Shaping a nanobody to a HIT family protein

A protein surface that mixes oily side chains with charged and polar ones poses an awkward problem: a binder must cover the former without stranding the latter away from water. The target here, a HIT family protein from Bacillaceae, presented such a surface across its strands, loops and a helix. All structures and outcomes below came from a structural model, and were plausible predictions that no experiment had verified.

Target sequence: METCIFCEIIHKKAEAYIIYENELVCCFLDKFPINKGHVLVVPKKHYQEFSEVDGKSLNEVILISQKVAISLENLLNTDGITIMQENGIFKDVEHYHMHIIPRFKGDGFSW

Starting nanobody sequence: EVQLVESGGGLVQAGGSLRLSCVASGISDEDDVEAWYRQPPGNERDWVATILEDLPGYADSVKGRFTVSRDNAKNTLYLQMNSLEPEDTATYYCWDFLNLIWGQGTLVTVSS

In silico complex, binder last:
């Protein structure tokens, strides 16, 4: 299996600030956050692309992303939450993951 | 500025129970998310438990034995530890992941 930093984090072979974990997903802070509280929701199985993710893992990623977004909104009194994923050459890690990004008026983030 | 103070650690026999508390102070709002981490002697800090709103999460090594809960009125995070094993011996920290603030830690020693 190829070396994957997210797989190493999931198997506790690399450091990360884990904030939540269950049988299917692992959530940790983005190392280079766009805004304070930027969380990654990552399936424990290694999938490269959104289209490859099995239904059970995909459902769990979505449900946990919702819980994370609600928690961040309450804790940071956000103006919004951006939930996004990239596929193909635009992702920076070849392991499917969902970004949960707290948003604030004037934060400079655009898509 | 936020300060986190853990308490409730101590010496306990295997099979026993302890309840840890983490009190957050010096914040303008009371809704903090804190996680429990622990650092076994000579090892790195490991995630133990977090509560996301109404959803608790646990490391595999503590599932079924530990329960995380929060009292928002007191801004206090709790960790109820049951069926303790010698492998649970560690300094337990609470961690505010949004402000990247650690408490001072409370030592738990589980003897056989």
């Amino acid at each position: 299996m190829e070396t994957c930093i997210f797989c190493e984090i999931i198997h506790k072979k690399a450091e990360a600030y884990i904030i939540y974990e269950n049988e299917l997903v692992c959530c940790f802070l983005d190392k280079f956050p766009i805004n304070k509280g930027h969380v990654l929701v990552v399936p424990k199985k290694h999938y490269q692309e959104f289209s490859e993710v099995d239904g059970k893992s995909l459902n769990e990623v979505i449900l946990i992303s919702q819980k994370v977004a609600i928690s961040l909104e309450n804790l940071l009194n956000t103006d919004g939450i951006t939930i996004m994923q990239e596929n193909g050459i635009f992702k920076d890690v070849e392991h499917y993951h969902m970004h949960i990004i707290p948003r604030f008026k004037g934060d400079g983030f655009s898509w | 500025e936020v300060q986190l103070v853990e308490s409730g650690g101590g010496l306990v026999q295997a099979g026993g129970s302890l309840r840890l508390s983490c009190v957050a102070s010096g914040i303008s709002d009371e809704d903090d998310v804190e996680a429990w981490y622990r650092q076994p002697p000579g090892n790195e800090r490991d995630w133990v438990a977090t509560i996301l709103e109404d959803l608790p999460g646990y490391a595999d090594s503590v599932k079924g034995r530990f329960t995380v809960s929060r009292d928002n009125a007191k801004n206090t995070l709790y960790l109820q530890m049951n069926s303790l094993e010698p492998e649970d011996t560690a300094t337990y920290y609470c961690w505010d992941f949004l402000n990247l603030i650690w408490g001072q830690g409370t030592l738990v020693t589980v003897s056989s």

Residues were numbered sequentially along each chain, not by an antibody scheme. Each trial mutated the current lead, initially the starting nanobody.

The first trial was L98R, in the binder's CDR3, where leucine lay against the target's Leu75 and Leu76. The variant looked like a far worse binder than the current lead in the prediction, which could not place it reliably. Arginine probably brought a charge where the target offered hydrocarbon.

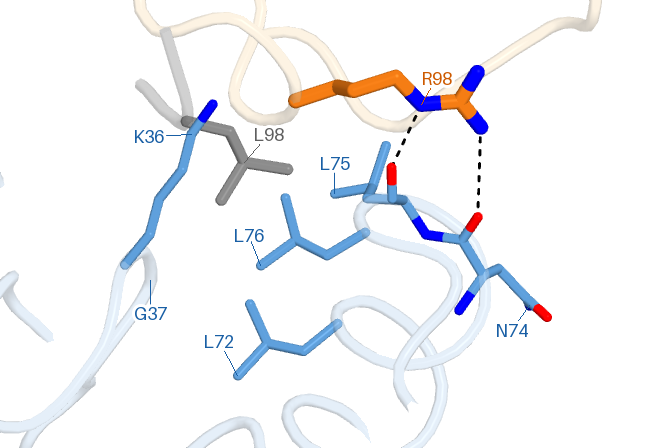
L98R near target Lys36, Leu75 and Leu76, with the old side chain gray, the new one orange and target residues blue. Throughout, dashed lines are the polar contacts of just the one model drawn; the discussion ignores those that don't recur across predictions.

Trial 2 made two CDR1 mutations, D31N and E34L. Asp31 had grazed the target's Leu75, while Glu34 had no lasting contact. The predicted outcome for binding was an improvement, and the variant became the current lead. Neither new residue touched the target steadily, so the contacts did not explain the gain.

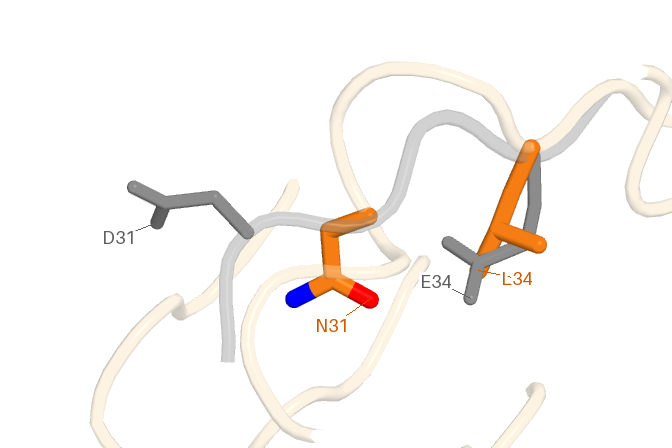
D31N and E34L, with the old binder laid onto the new pose and no target residue close enough to draw.

Trial 3 tested L52M in CDR2, where leucine rested on the target's Tyr20, Lys67 and Val68. With this mutation, the current lead was expected to remain the better binder. Methionine kept the same partners, and the binder's Glu44 met target Glu15, but the salt bridge from binder Asp54 to target Lys67 disappeared. That loss may have accounted for the decline.

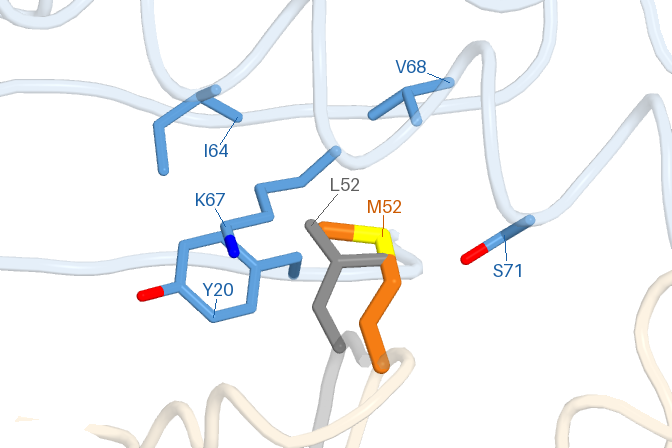
L52M among target Tyr20, Lys67, Val68 and Ser71.

Trial 4 combined S28D, V33I, G57S and L100E. Ser28 had no steady partner, Val33 touched target Leu75, Gly57 skimmed Tyr20 and Glu21, and Leu100 skimmed Leu29. The set improved predicted affinity, and all four were carried forward. Ile33 spanned the target's Ile19 and Leu75, while Ser57 settled against Tyr20 and Glu21 and hydrogen bonded to the Glu21 backbone. Asp28 stayed clear, and Glu100 only brushed target Lys36. Elsewhere, binder Asp29 reached Leu75, though Thr50 lost a hydrogen bond to the target's Ile19 backbone. The slightly larger side chains at 33 and 57 plausibly filled gaps, but no mutation could be credited alone.

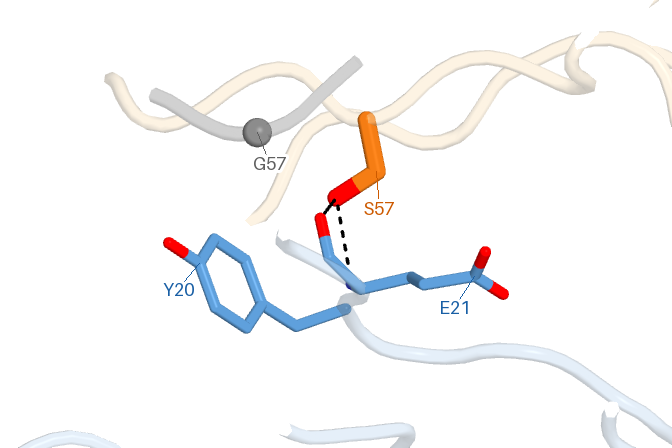
G57S beside target Tyr20 and Glu21.

Trial 5 paired N31I with P56R. Asn31 had lightly touched the target's Asn74 and Leu75, and Pro56 its Tyr20. This variant looked much worse in predicted binding and was dropped. Ile31 lost contact, and Arg56 still only grazed Tyr20. The binder's Tyr37 gave up a hydrogen bond to the target's Ala16 backbone, although Glu53 gained one to Asn74. Removing a rigid proline may have unsettled CDR2.

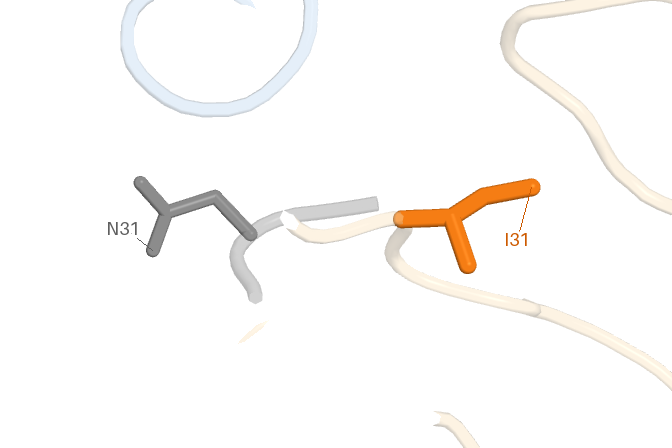
N31I, with the old binder laid onto the new pose and no target residue near enough to show.

Trial 6 introduced D29G, D32H, I33T and L52F. Asp29 had leaned on target Leu75 and Asp32 had brushed it; Ile33 touched Ile19 and Leu75, and Leu52 touched Ile19 and Tyr20. The computed outcome was a steep decline in binding. Phe52 extended to the target's Val68 and Ser71, and His32 still brushed Leu75, but Gly29 and Thr33 held nothing. The loss of CDR1 packing may have outweighed the wider reach at 52.

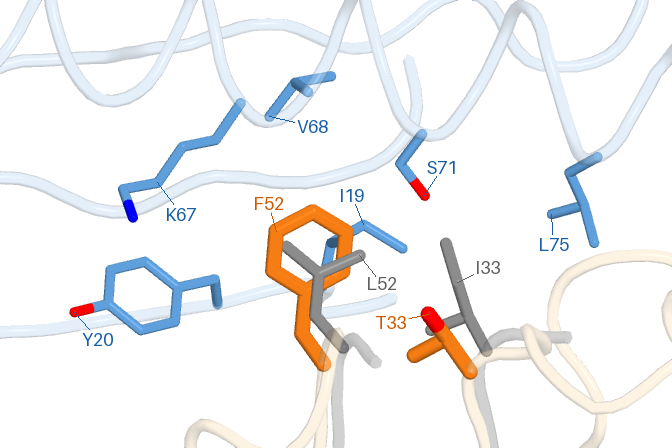
L52F and I33T near target Ile19, Tyr20, Val68, Ser71 and Leu75.

Trial 7 joined I33V to L98M. Ile33 bridged the target's Ile19 and Leu75, while Leu98 touched Leu75 and hydrogen bonded through its backbone to Lys36. Against this pair, the current lead was predicted to stay the better binder. Met98 preserved both interactions, whereas Val33 left Leu75 and hardly reached Ile19. Shortening residue 33 seemed the likelier cause, though it was not tested alone.

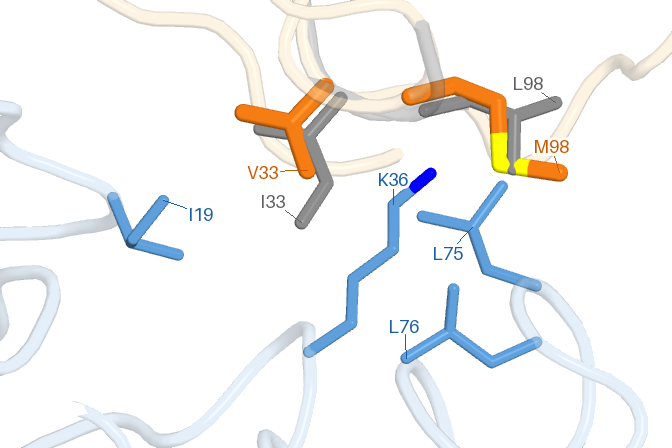
L98M and I33V with target Ile19, Lys36, Leu75 and Leu76.

Trial 8 returned to L52M, with the leucine now lying against the target's Ile19 and Tyr20. This time the mutation improved modelled affinity and entered the current lead. Methionine kept both partners and added Val68 and Ser71 on the helix. The binder's Glu53 exchanged a hydrogen bond to target Ser71 for one to Asn74, and Asn31 gained contact with Leu75 as Ile33 lost it. The flexible chain apparently bridged strand and helix here, whereas in trial 3 it had found no new partners. The value of a mutation depended on the surrounding sequence.

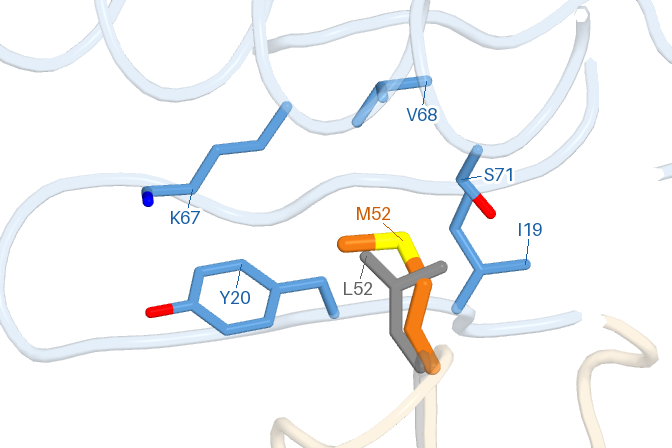
L52M among target Ile19, Tyr20, Lys67, Val68 and Ser71.

Trial 9 was S57L, replacing the CDR2 serine that sat against target Tyr20 and hydrogen bonded to the Glu21 backbone. The variant looked like a far poorer binder in the model, with no dependable bound position. Leucine lacks a hydroxyl and was probably too bulky so close to the strand.

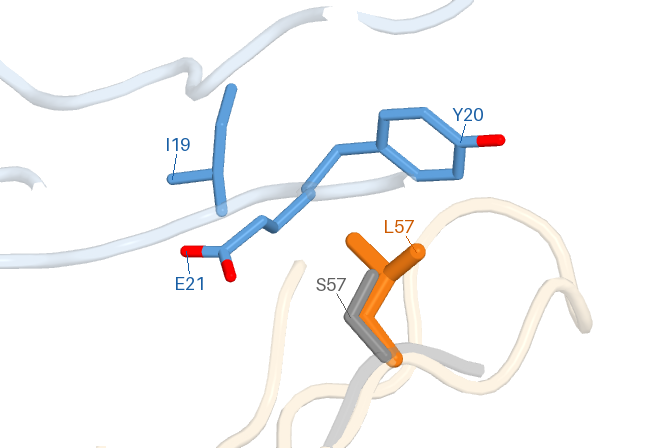
S57L, laid onto the earlier design's pose, beside target Ile19, Tyr20 and Glu21.

Trial 10 combined D32E with S57G. Asp32 grazed the target's Leu75, and Ser57 held Tyr20 and Glu21. The predicted result was a large decline in binding. Glu32 remained peripheral, while Gly57 lost the hydrogen bond and most of the contact. The binder's Asp29 and Asn31 also left Leu75. Together with the leucine result, this suggested a need for a small side chain able to hydrogen bond, although D32E may have contributed.

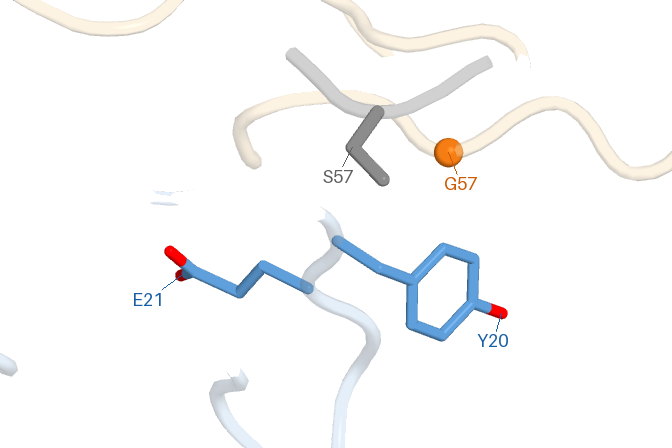
S57G next to target Tyr20 and Glu21.

Trial 11 tested W95M in CDR3, where tryptophan covered the target's Tyr17 and Leu29. If adopted, it was expected to leave the current lead by far the better binder. Methionine reached only Tyr17, and binder Tyr37 lost its hydrogen bond to the target's Ile18 backbone. A narrow chain evidently could not stand in for the broad indole ring.

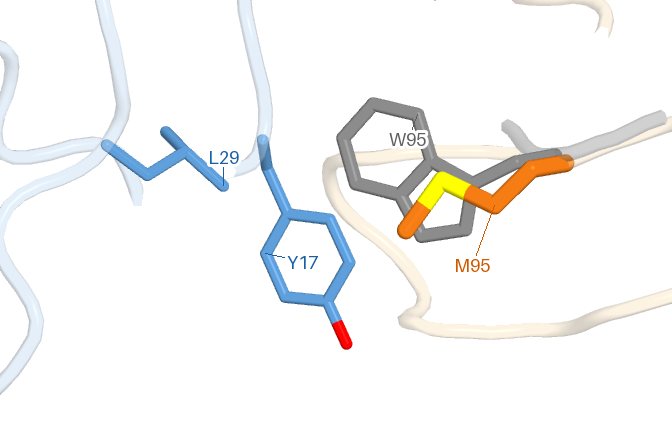
W95M facing target Tyr17 and Leu29.

Trial 12 made N31T, D32S, M52E and E53D. Asn31 touched the target's Asn74 and Leu75, Asp32 grazed Leu75, Met52 bridged strand and helix, and Glu53 lay against Ser71 and hydrogen bonded to Asn74. The set sharply weakened predicted affinity, and no trustworthy complex emerged. Placing a carboxylate among target Ile19, Tyr20 and Val68 was a likely cost, but blame could not be apportioned.

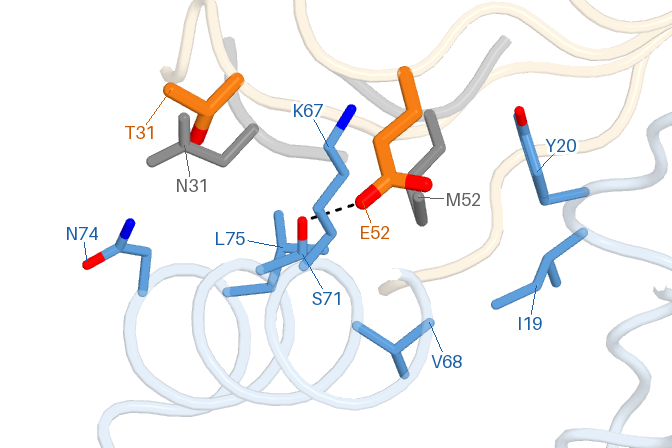
M52E and N31T with target Ile19, Tyr20, Val68, Ser71, Asn74 and Leu75.

Trial 13 combined D29I, N31V, L55F and F97Y. Asp29 and Asn31 met target Leu75, Asn31 also met Asn74, and Leu55 touched Tyr20. Phe97 nestled among Ile19, Leu29, Gly37, Leu72 and Leu75. The variant looked far weaker in computed binding. Ile29 lost contact, Val31 only skimmed Leu75, and Phe55 moved to target Lys67. Tyr97 left Gly37 and the helix for Tyr17 and Ile18, hydrogen bonding to the Ile18 backbone. Its hydroxyl may have drawn the ring from its oily seat, though the other mutations clouded that reading.

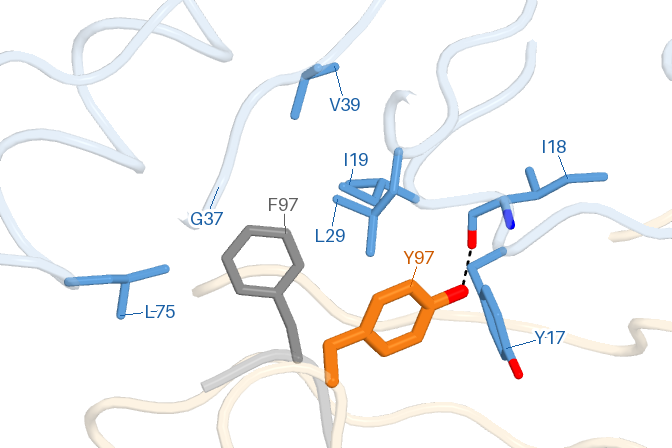
F97Y among target Tyr17, Ile18, Ile19, Leu29, Gly37 and Leu75.

Trial 14 was I33Y, at the CDR1 position resting on target Ile19. The modelled outcome for binding was a large decline. Tyrosine kept Ile19, added Ser71, Leu72 and Leu75, and hydrogen bonded to Ser71, but the binder's Asp29 and Asn31 came off the helix. The large ring probably won its contacts by displacing its neighbors.

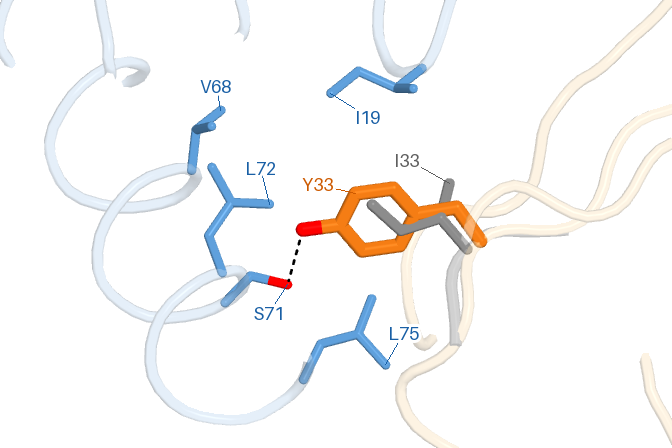
I33Y with target Ile19, Ser71, Leu72 and Leu75.

Trial 15 paired E53S with S57D, replacing the CDR2 residues that hydrogen bonded to target Asn74 and the Glu21 backbone. The current lead was predicted to outperform this variant by a wide margin, and the variant could not be positioned with confidence. Ser53 may have been too short to reach Asn74, and Asp57 may have been repelled by Glu21.

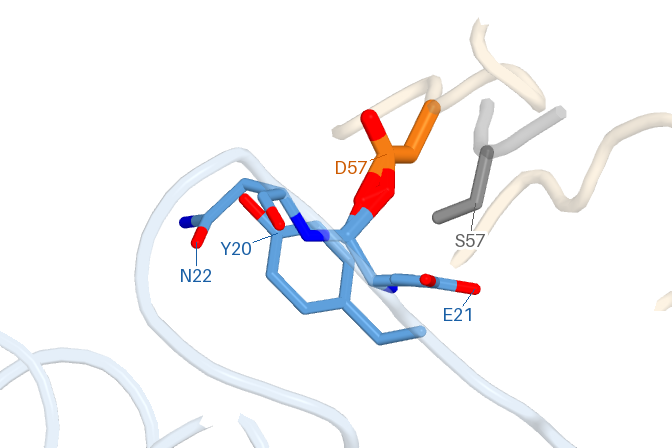
S57D near target Tyr20, Glu21 and Asn22.

Trial 16 introduced D32W and E53Y. Asp32 brushed the target's Leu75, while Glu53 engaged Ser71 and Asn74. The pair greatly weakened expected affinity. Trp32 still only grazed Leu75, whereas Tyr53 kept the hydrogen bond to Asn74 and spread onto Ile70. Binder Asp29 left Leu75, but the contacts gave no clear reason for so large a fall.

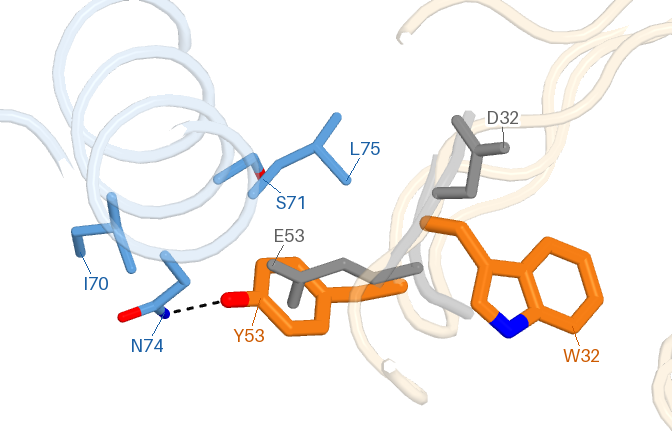
E53Y and D32W beside target Ile70, Ser71, Asn74 and Leu75.

The best design was therefore that of trial 8, carrying S28D, D31N, V33I, E34L, L52M, G57S and L100E. It was predicted to bind far better than the start, with a confidently modelled interface.

Final nanobody sequence: EVQLVESGGGLVQAGGSLRLSCVASGIDDENDILAWYRQPPGNERDWVATIMEDLPSYADSVKGRFTVSRDNAKNTLYLQMNSLEPEDTATYYCWDFLNEIWGQGTLVTVSS

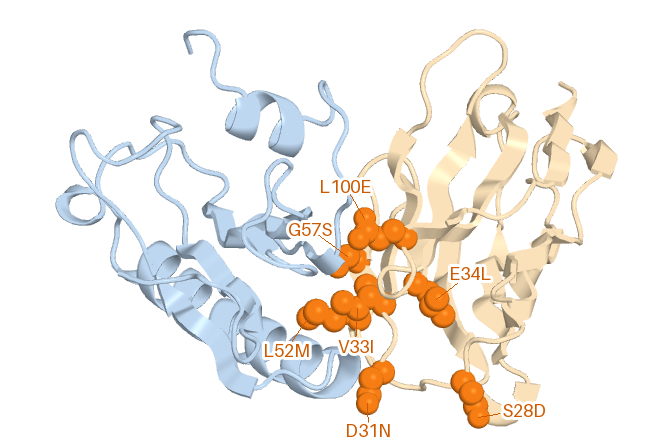
The final complex, with the target pale blue, the binder pale orange and side chains that differ from the start as orange spheres.

The predictions favored a binder that covered the target's hydrophobic strand and helix surface with closely fitted nonpolar side chains. In CDR3, these were Trp95 over target Tyr17 and Leu29, Phe97 among Ile19, Leu29, Leu72 and Leu75, and Leu98 against Leu75. Binder Ile33 covered Ile19, Leu55 covered Tyr20, and Met52, in the final background, linked both to Val68 and Ser71. The framework added Trp47 against target Lys12, Ile18 and Glu21, and Trp102 against Tyr17.

At the margins, the predictions favored polar residues: binder Tyr37, Thr50 and a small Ser57 hydrogen bonding to the target's backbone, Glu53 reaching Asn74, and Asp29 and Asn31 lying along the helix. They disfavored arginine at 98, bulk at 33 or 57, and a slimmer residue at 95. Less certainly, because other mutations came along, they also disfavored acids at 52 or 57 and shorter side chains at 33 or 57. Extra contacts at one position did not help when neighboring residues lost theirs.